# An antibody Fv against a HypC-family chaperone

An arginine on a strand of the target, a bacterial HypC/HybG/HupF family hydrogenase formation chaperone, reached out to an aspartate of the antibody and formed a salt bridge. Around it lay exposed isoleucines, valines and acidic side chains. All structures and binding effects described here were computed, not measured.

Target sequence: MCLAVPGKIIEIISEAVARVDYGSLVTNVDLSLVPEAKPGQWVLVHAGFAVQVLDEAEARETLALLRELDAHV

Starting Fv, numbered sequentially along each chain: VH: QVQLEQSGAEVKKPGSSVKVSCKASGPTSTYYTISWVRQAPGQGLEWMGRIVLSSGNTNYAQKFQGRVTFTADKSTATSYMELRSLKSEDTAVYYCARMLTRGKDEVSGVWGLGTTVTVSS VL: DIVMTQSPLSLPVIPGEPASISCRSSQSLVNPSGISFLDWYLQKPGQSPQLLIYLASKRASGVPDRFSGSGSGTDFTLTISRVEAEDVGVYYCLQDLGNSPYTFGGGTKLEIK

Predicted starting complex, target first:
């Protein structure tokens, strides 16, 4: 089961790769689906790809939903 | 353009701690990571861990987990590495680095000059 | 931790001749999107390390085109097509896959014969 998780871009290390911060974890993420994403923006990450840029409100709402799902499991 | 300025050499006794600073100068944002890498005399490079400047999140190599703490002060663009319970084996040059930095259409790395820490009785 | 093994440990060369350095990882360095996270560094005598190659094959800014990187997965090679006197130093590979601590190879000392 692979959920899409919001993370914040902390730096871009090549034309299509960024480091993304999820809080306690940082991963390398492919940006090819969102090539205009920039450091400081939130992205929704699925299977190693950023699939969507989120604004602050969208990111917070998504994180809150993920916490609620985790709490009911 | 970005430079990393490290604090000066330290001589320490076994069992004490050391705190090395790394200040970024030049045009920078807080959206980057700082890695700490050490090198004992005559030996190879050893990655100690990293800190995300914007959030303060850290990741430590297992060898140093529990003995090292990275911190950062965003207002001064300065990060710190504190290593506790020093042993003679901790004698080394300690580097801070932005190991990959994208500027314009090019990628490079930025390393400090290193801070020599000597642990002796 | 991912173990990085370099060979040879010492590499004496004649200026103008090619040189090749091998790096192997205990695990694949390919992320889910297919990118290999392997970098090469040079530490010249008395200096801080400098980035040569990132993402297995891309040259960092200011690095001469006589340096090239190749390989993927677990097997990587740094090639210097014509060694020059200023190329002396210790070469390190580094994996920075992201999910685990980064690790350096043990180093390869390149010397002029």
């Amino acid at each position: 089961m692979c959920l899409a998780v919001p993370g914040k871009i902390i730096e871009i290390i090549s034309e299509a790769v960024a480091r993304v911060d999820y809080g306690s974890l940082v991963t390398n993420v492919d940006l090819s689906l969102v090539p205009e994403a920039k450091p400081g923006q939130w992205v929704l990450v699925h299977a190693g790809f950023a699939v969507q840029v989120l604004d602050e409100a969208e990111a917070r709402e998504t994180l809150a939903l993920l916490r609620e799902l985790d709490a009911h499991v | 353009q970005v430079q990393l300025e490290q604090s000066g050499a330290e001589v320490k006794k076994p069992g004490s701690s050391v705190k090395v600073s790394c200040k970024a100068s030049g045009p920078t944002s807080t959206y980057y990571t700082i890695s700490w890498v050490r090198q004992a005399p005559g030996q190879g490079l050893e990655w100690m861990g990293r800190i995300v400047l914007s959030s303060g999140n850290t990741n430590y190599a297992q060898k140093f987990q529990g003995r090292v703490t990275f911190t950062a002060d965003k207002s001064t663009a300065t990060s710190y590495m504190e290593l506790r319970s020093l042993k003679s084996e901790d004698t080394a040059v300690y580097y801070c680095a932005r190991m990959l930095t994208r500027g314009k259409d090019e990628v490079s790395g930025v390393w400090g000059l290193g801070t020599t820490v000597t642990v002796s009785s | 931790d991912i173990v990085m093994t370099q060979s040879p440990l010492s590499l004496p060369v004649i200026p103008g001749e090619p040189a090749s350095i091998s790096c192997r990882s205990s695990q694949s360095l390919v992320n889910p999107s297919g990118i290999s996270f392997l970098d090469w560094y040079l530490q010249k005598p008395g200096q801080s390390p400098q980035l040569l190659i990132y993402l297995a094959s891309k040259r960092a800014s200011g690095v001469p085109d006589r340096f090239s990187g190749s390989g993927s997965g677990t097997d990587f090679t740094l090639t210097i097509s014509r060694v020059e006197a200023e190329d002396v130093g210790v070469y390190y590979c580094l994996q920075d896959l992201g999910n685990s601590p980064y690790t350096f190879g043990g180093g390869t000392k390149l010397e002029i014969k």

The arginine was target R19, and its partner was light-chain D96. The light chain also hydrogen-bonded to target N28 and D30, while the heavy chain covered target I10 and I13 and hydrogen-bonded to E11 and D21. Each mutant was made from, and compared with, the best design so far, called the working design.

## Heavy-chain Y31->G

Heavy-chain Y31->G was disfavored by the calculation. In CDR-H1, the tyrosine had rested against target I10, P39 and G40. Glycine has no side chain to cover that patch, a plausible cause of the loss, although the mutant could not be placed reliably.

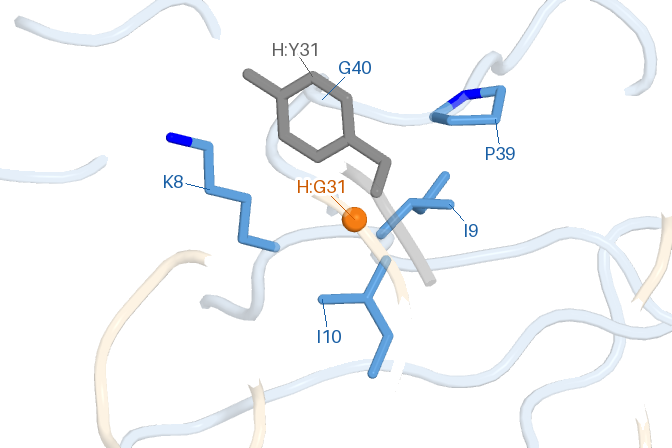
Heavy-chain Y31->G, with the old residue in gray, the new one in orange, and target K8, I9, I10, P39 and G40 in blue. The close-ups each come from a single predicted structure, whose polar contacts are dashed; the discussion ignores those that don't recur across predictions.

## Heavy-chain I34->L

Predicted affinity increased with heavy-chain I34->L, which entered the working design. Neither isomer made a lasting target contact from this CDR-H1 position. Elsewhere, heavy-chain Y32 settled against target E11, and light-chain N31 gained a hydrogen bond to the backbone of target N28. The benefit was probably indirect, perhaps through altered packing beneath the loop.

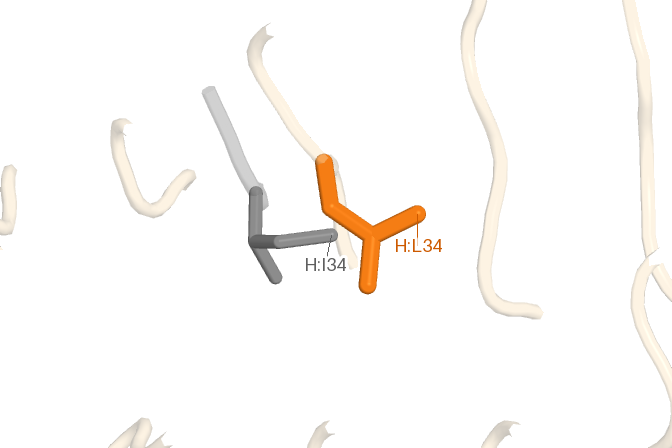
Heavy-chain I34->L, with no target residue near enough to show.

## Light-chain K58->N

Light-chain K58->N, in CDR-L2, was predicted to be harmful. Neither residue engaged the target consistently, but heavy-chain N57 lost its hydrogen bond to target D21. The local contacts did not explain this distant effect.

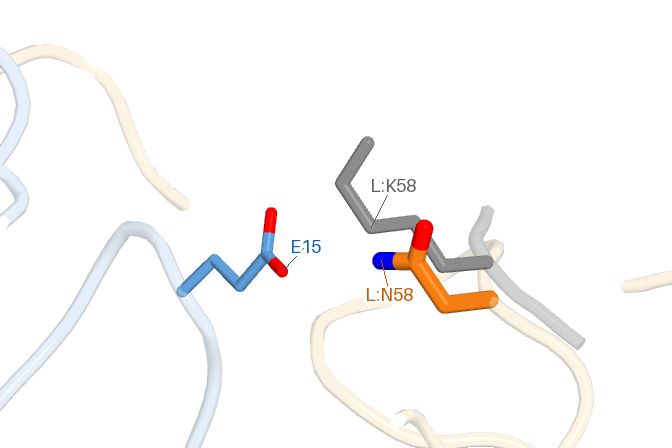
Light-chain K58->N with target E15.

## Heavy-chain Y32->W

Heavy-chain Y32->W decreased predicted affinity. The CDR-H1 tyrosine had lain against target E11 while its backbone hydrogen-bonded to that of target I10. Tryptophan only grazed both, and contacts from heavy-chain V107 to target S14 and light-chain I35 to target D30 disappeared. The larger ring may have disturbed the close approach that backbone pairing requires.

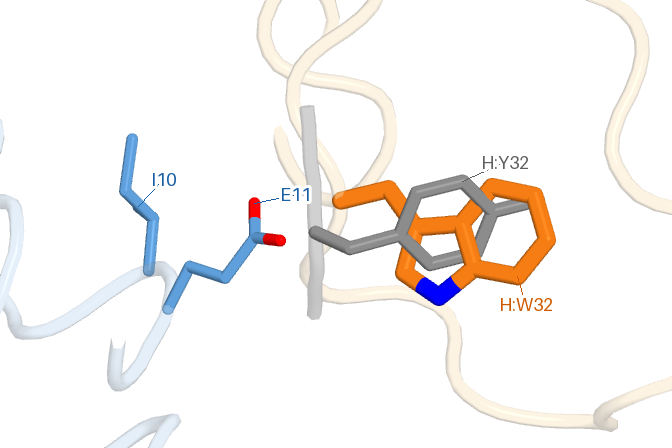
Heavy-chain Y32->W beside target I10 and E11.

## Heavy-chain V52->M and light-chain G98->H

Together, heavy-chain V52->M and light-chain G98->H were strongly disfavored by the calculation. The CDR-H2 valine had made a nonpolar contact with target I10, and the CDR-L3 glycine had skirted target V26 and N28. Both replacements added bulk, so crowding was possible, but no dependable complex emerged and neither mutation could be blamed alone.

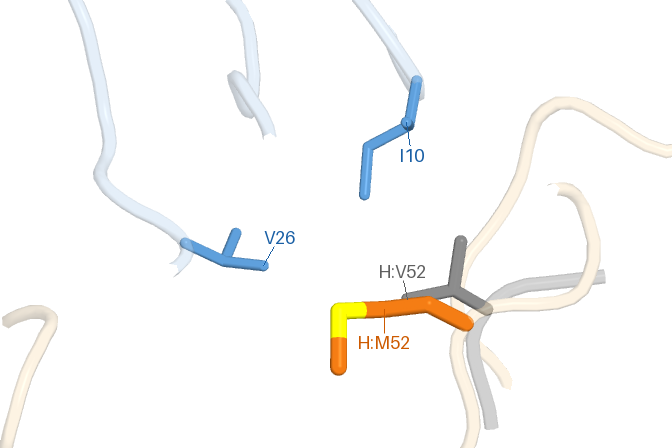
Heavy-chain V52->M with target I10 and V26.

## Light-chain S33->N

Light-chain S33->N was predicted to be deleterious. Asparagine preserved this CDR-L1 position's hydrogen bond to target D30 and its packing with D30 and F49, but lost contact with G48. The interactions gained with heavy-chain I34->L also vanished, as did that of heavy-chain V107 with target S14. The smaller serine apparently allowed a closer fit.

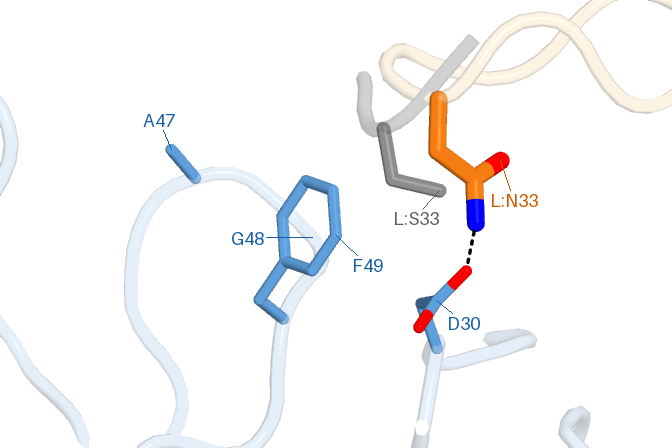
Light-chain S33->N among target D30, A47, G48 and F49.

## Heavy-chain R98->H

Predicted affinity decreased with heavy-chain R98->H. The CDR-H3 arginine had only brushed target E11, and histidine held no persistent contact. In CDR-H1, however, heavy-chain Y31 left target P39, and heavy-chain Y32 and T33 lost their backbone hydrogen bonds to target I10 and E11. This suggested that arginine supported the neighboring loop.

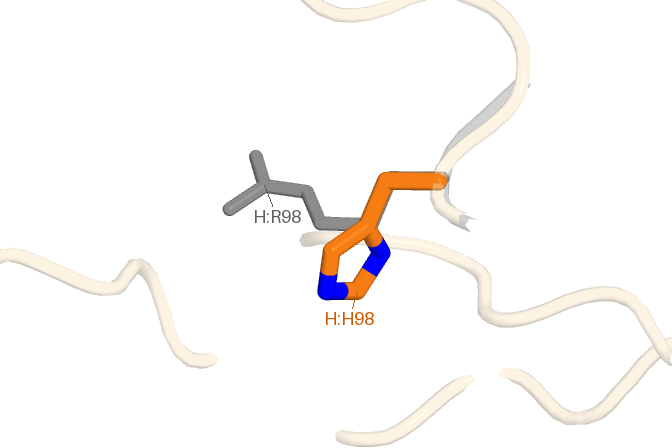
Heavy-chain R98->H, with the old binder superposed on the new pose and no target residue within drawing range.

## Heavy-chain V107->F and light-chain N31->T

Combining heavy-chain V107->F with light-chain N31->T was predicted to be very harmful. The CDR-H3 valine had touched target S14, and the CDR-L1 asparagine had hydrogen-bonded to the backbone of target N28. Phenylalanine may have been too large or threonine too short, but the mutant's placement was uncertain and the effects could not be separated.

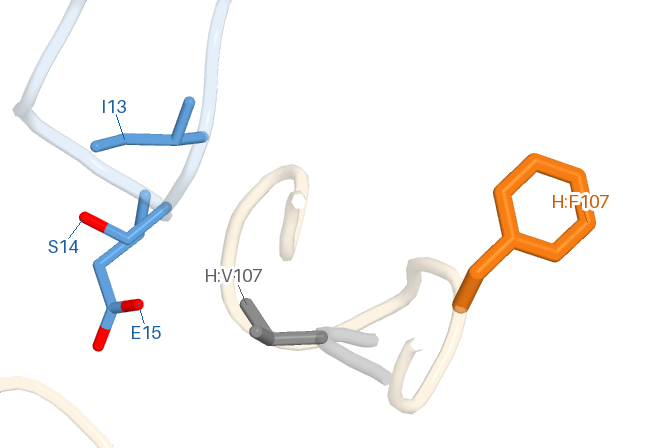
Heavy-chain V107->F, superposed on the earlier design's pose, with target I13, S14 and E15.

## Heavy-chain Y32->I and S55->T

The calculation strongly disfavored heavy-chain Y32->I with S55->T. The tyrosine had engaged target I10 and E11, whereas the CDR-H2 serine had scarcely reached target D21. Both replacements branch at the beta carbon, which can restrict a loop's backbone, but without a trustworthy model the cause remained open.

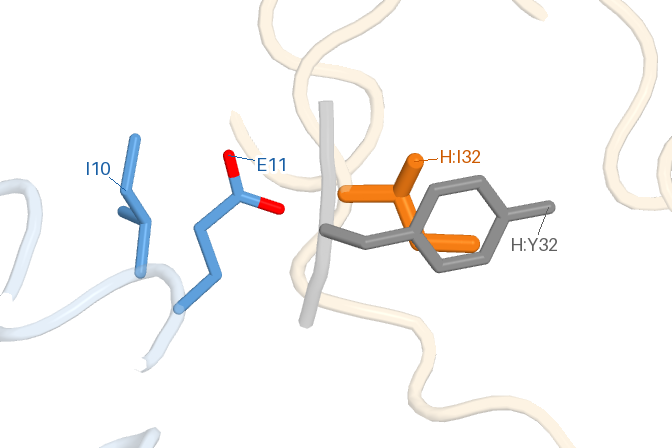
Heavy-chain Y32->I near target I10 and E11.

## Light-chain Y54->I and L55->Y

Predicted affinity decreased sharply with light-chain Y54->I and L55->Y. The framework tyrosine had leaned on target S14, and the adjacent CDR-L2 leucine had lightly touched target S14 and V17. Shifting the aromatic ring along by a position may have spoiled this fit, though the mutant gave no reliable structure to inspect.

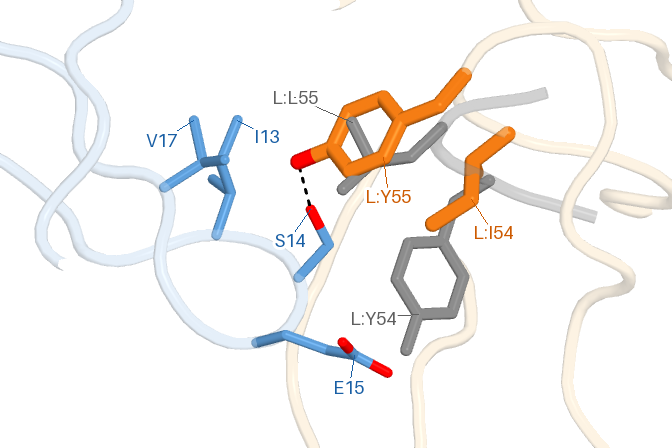
Light-chain Y54->I and L55->Y with target I13, S14, E15 and V17.

## Light-chain N31->M

Light-chain N31->M was predicted to be highly deleterious. Methionine lay along target N28, V29 and D30 but gave up the hydrogen bond to the N28 backbone. Light-chain I35 gained contact with target V17, while light-chain P32, heavy-chain N57 and heavy-chain V107 lost interactions with target A47, D21 and S14, respectively. Added packing seemed a poor substitute for a well-placed polar anchor.

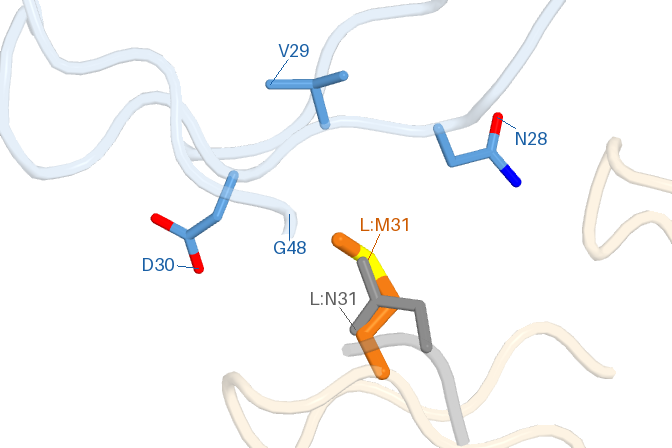
Light-chain N31->M beside target N28, V29, D30 and G48.

## Heavy-chain R98->K and light-chain Y54->H

The mutant carrying heavy-chain R98->K and light-chain Y54->H was disfavored by the calculation. Lysine, like arginine, only skimmed target E11, while histidine largely gave up the tyrosine's contact with target S14. The smaller ring offered one explanation, but lysine could also have contributed.

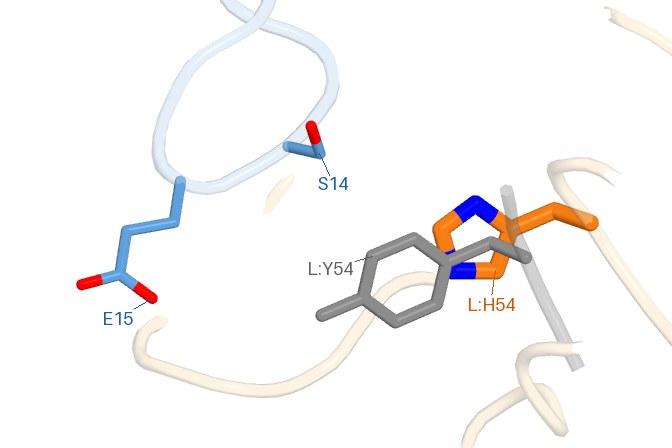
Light-chain Y54->H with target S14 and E15.

## Heavy-chain S54->F

Heavy-chain S54->F greatly decreased predicted affinity. Where the CDR-H2 serine had hardly met target I10, phenylalanine pressed against both K8 and I10. Meanwhile heavy-chain Y32, heavy-chain V107 and light-chain I35 lost their packing with target E11, S14 and D30, respectively. The ring may have acted as a wedge, making local contact at the expense of the wider interface.

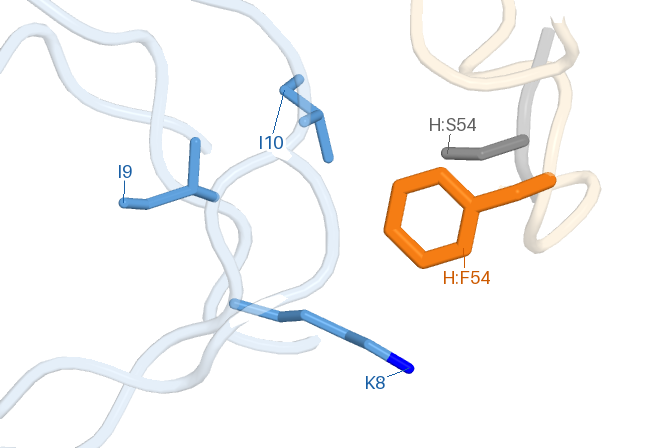
Heavy-chain S54->F next to target K8, I9 and I10.

## Heavy-chain R102->K and E106->G

Heavy-chain R102->K with E106->G was predicted to be beneficial, and both CDR-H3 mutations joined the working design. Lysine retained the arginine's contacts with target S14 and E15 and also reached I12. Position 106 had no stable target contact before or after. Either a better lysine fit or the removal of negative charge from a loop facing acidic residues could have helped, but neither was tested alone.

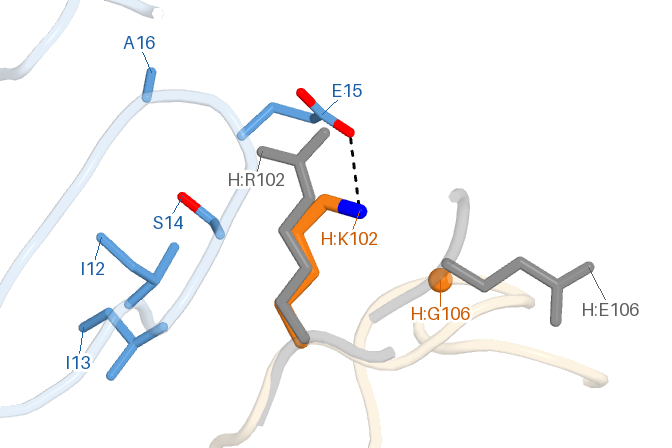
Heavy-chain R102->K and E106->G with target I12 through A16.

## Heavy-chain M99->R

The calculation favored heavy-chain M99->R, which was carried forward. Methionine had made no sustained target contact, whereas arginine lay against target I13 and hydrogen-bonded to its backbone. Other CDR-H3 contacts shifted: heavy-chain T101 gained packing with target I12 and hydrogen bonds to the I12 and I13 backbone, while heavy-chain L100 released target I13 and heavy-chain K102 released target S14 and E15. The new bonds apparently outweighed these losses and the nearby positive charge of target R19.

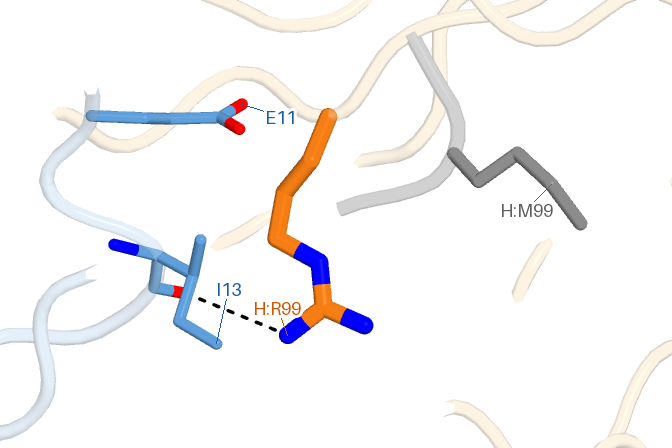
Heavy-chain M99->R with target E11 and I13.

## Heavy-chain Y31->K

Heavy-chain Y31->K was predicted to be harmful. Lysine still touched target P39 but no longer I10 or G40, and the backbone hydrogen bond between heavy-chain Y32 and target I10 was lost. As with glycine, the result suggested that this patch was better served by a broad aromatic ring.

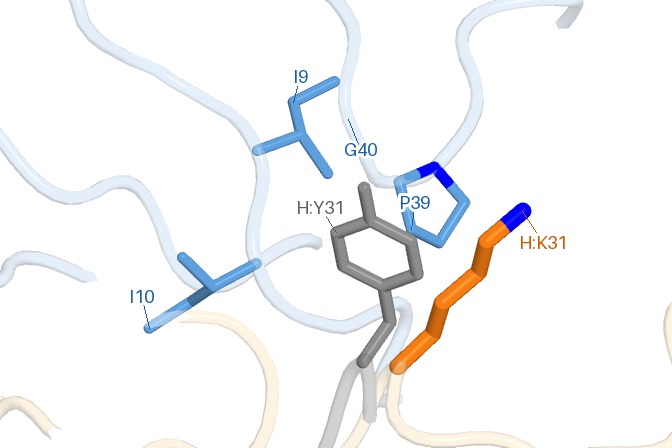
Heavy-chain Y31->K with target I9, I10, P39 and G40.

## The resulting design

The best design carried heavy-chain I34->L, M99->R, R102->K and E106->G. The calculation strongly favored it over the starting Fv, and its interface was modelled with confidence.

Final sequence: VH: QVQLEQSGAEVKKPGSSVKVSCKASGPTSTYYTLSWVRQAPGQGLEWMGRIVLSSGNTNYAQKFQGRVTFTADKSTATSYMELRSLKSEDTAVYYCARRLTKGKDGVSGVWGLGTTVTVSS VL: DIVMTQSPLSLPVIPGEPASISCRSSQSLVNPSGISFLDWYLQKPGQSPQLLIYLASKRASGVPDRFSGSGSGTDFTLTISRVEAEDVGVYYCLQDLGNSPYTFGGGTKLEIK

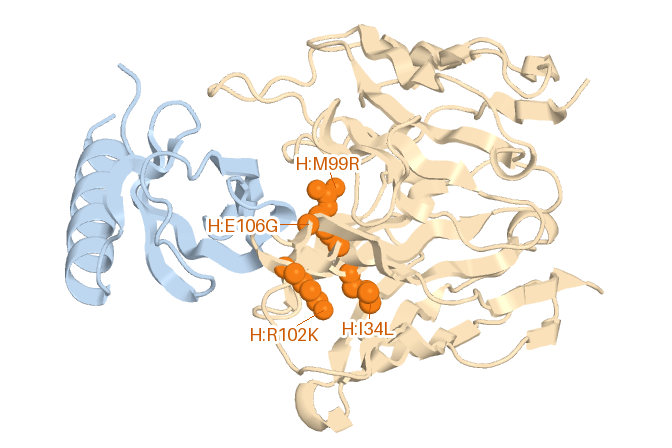
The final complex, with the target in pale blue, the binder in pale orange and the side chains changed from the start as orange spheres.

## What the target wanted from a binder

The predictions favored a binder that hydrogen-bonded to exposed target backbone. Along target I10 to I13, that work fell to the backbone of heavy-chain Y32 and T33 and to the polar side chains of heavy-chain R99 and T101. Heavy-chain Y31 supplied an aromatic cover for target I10, P39 and G40, with heavy-chain V52 also meeting I10. Tyrosine was preferred to tryptophan at heavy-chain 32, and leucine at 34 and arginine at 98 seemed to lend indirect support.

On the light chain, the favored arrangement kept acidic D96 opposite target R19, the backbone of D96 and L97 bonded to target N28, and F37 against target V17 and N28. It also kept small polar side chains in CDR-L1: asparagine at 31 for the target N28 backbone and serine at 33 for target D30.

The predictions argued against removing the ring at heavy-chain 31, placing a bulky ring at heavy-chain 54, lengthening light-chain S33, or trading the hydrogen bond of light-chain N31 for nonpolar packing. Extra local contact was a poor guide to predicted affinity when it loosened the rest of the interface.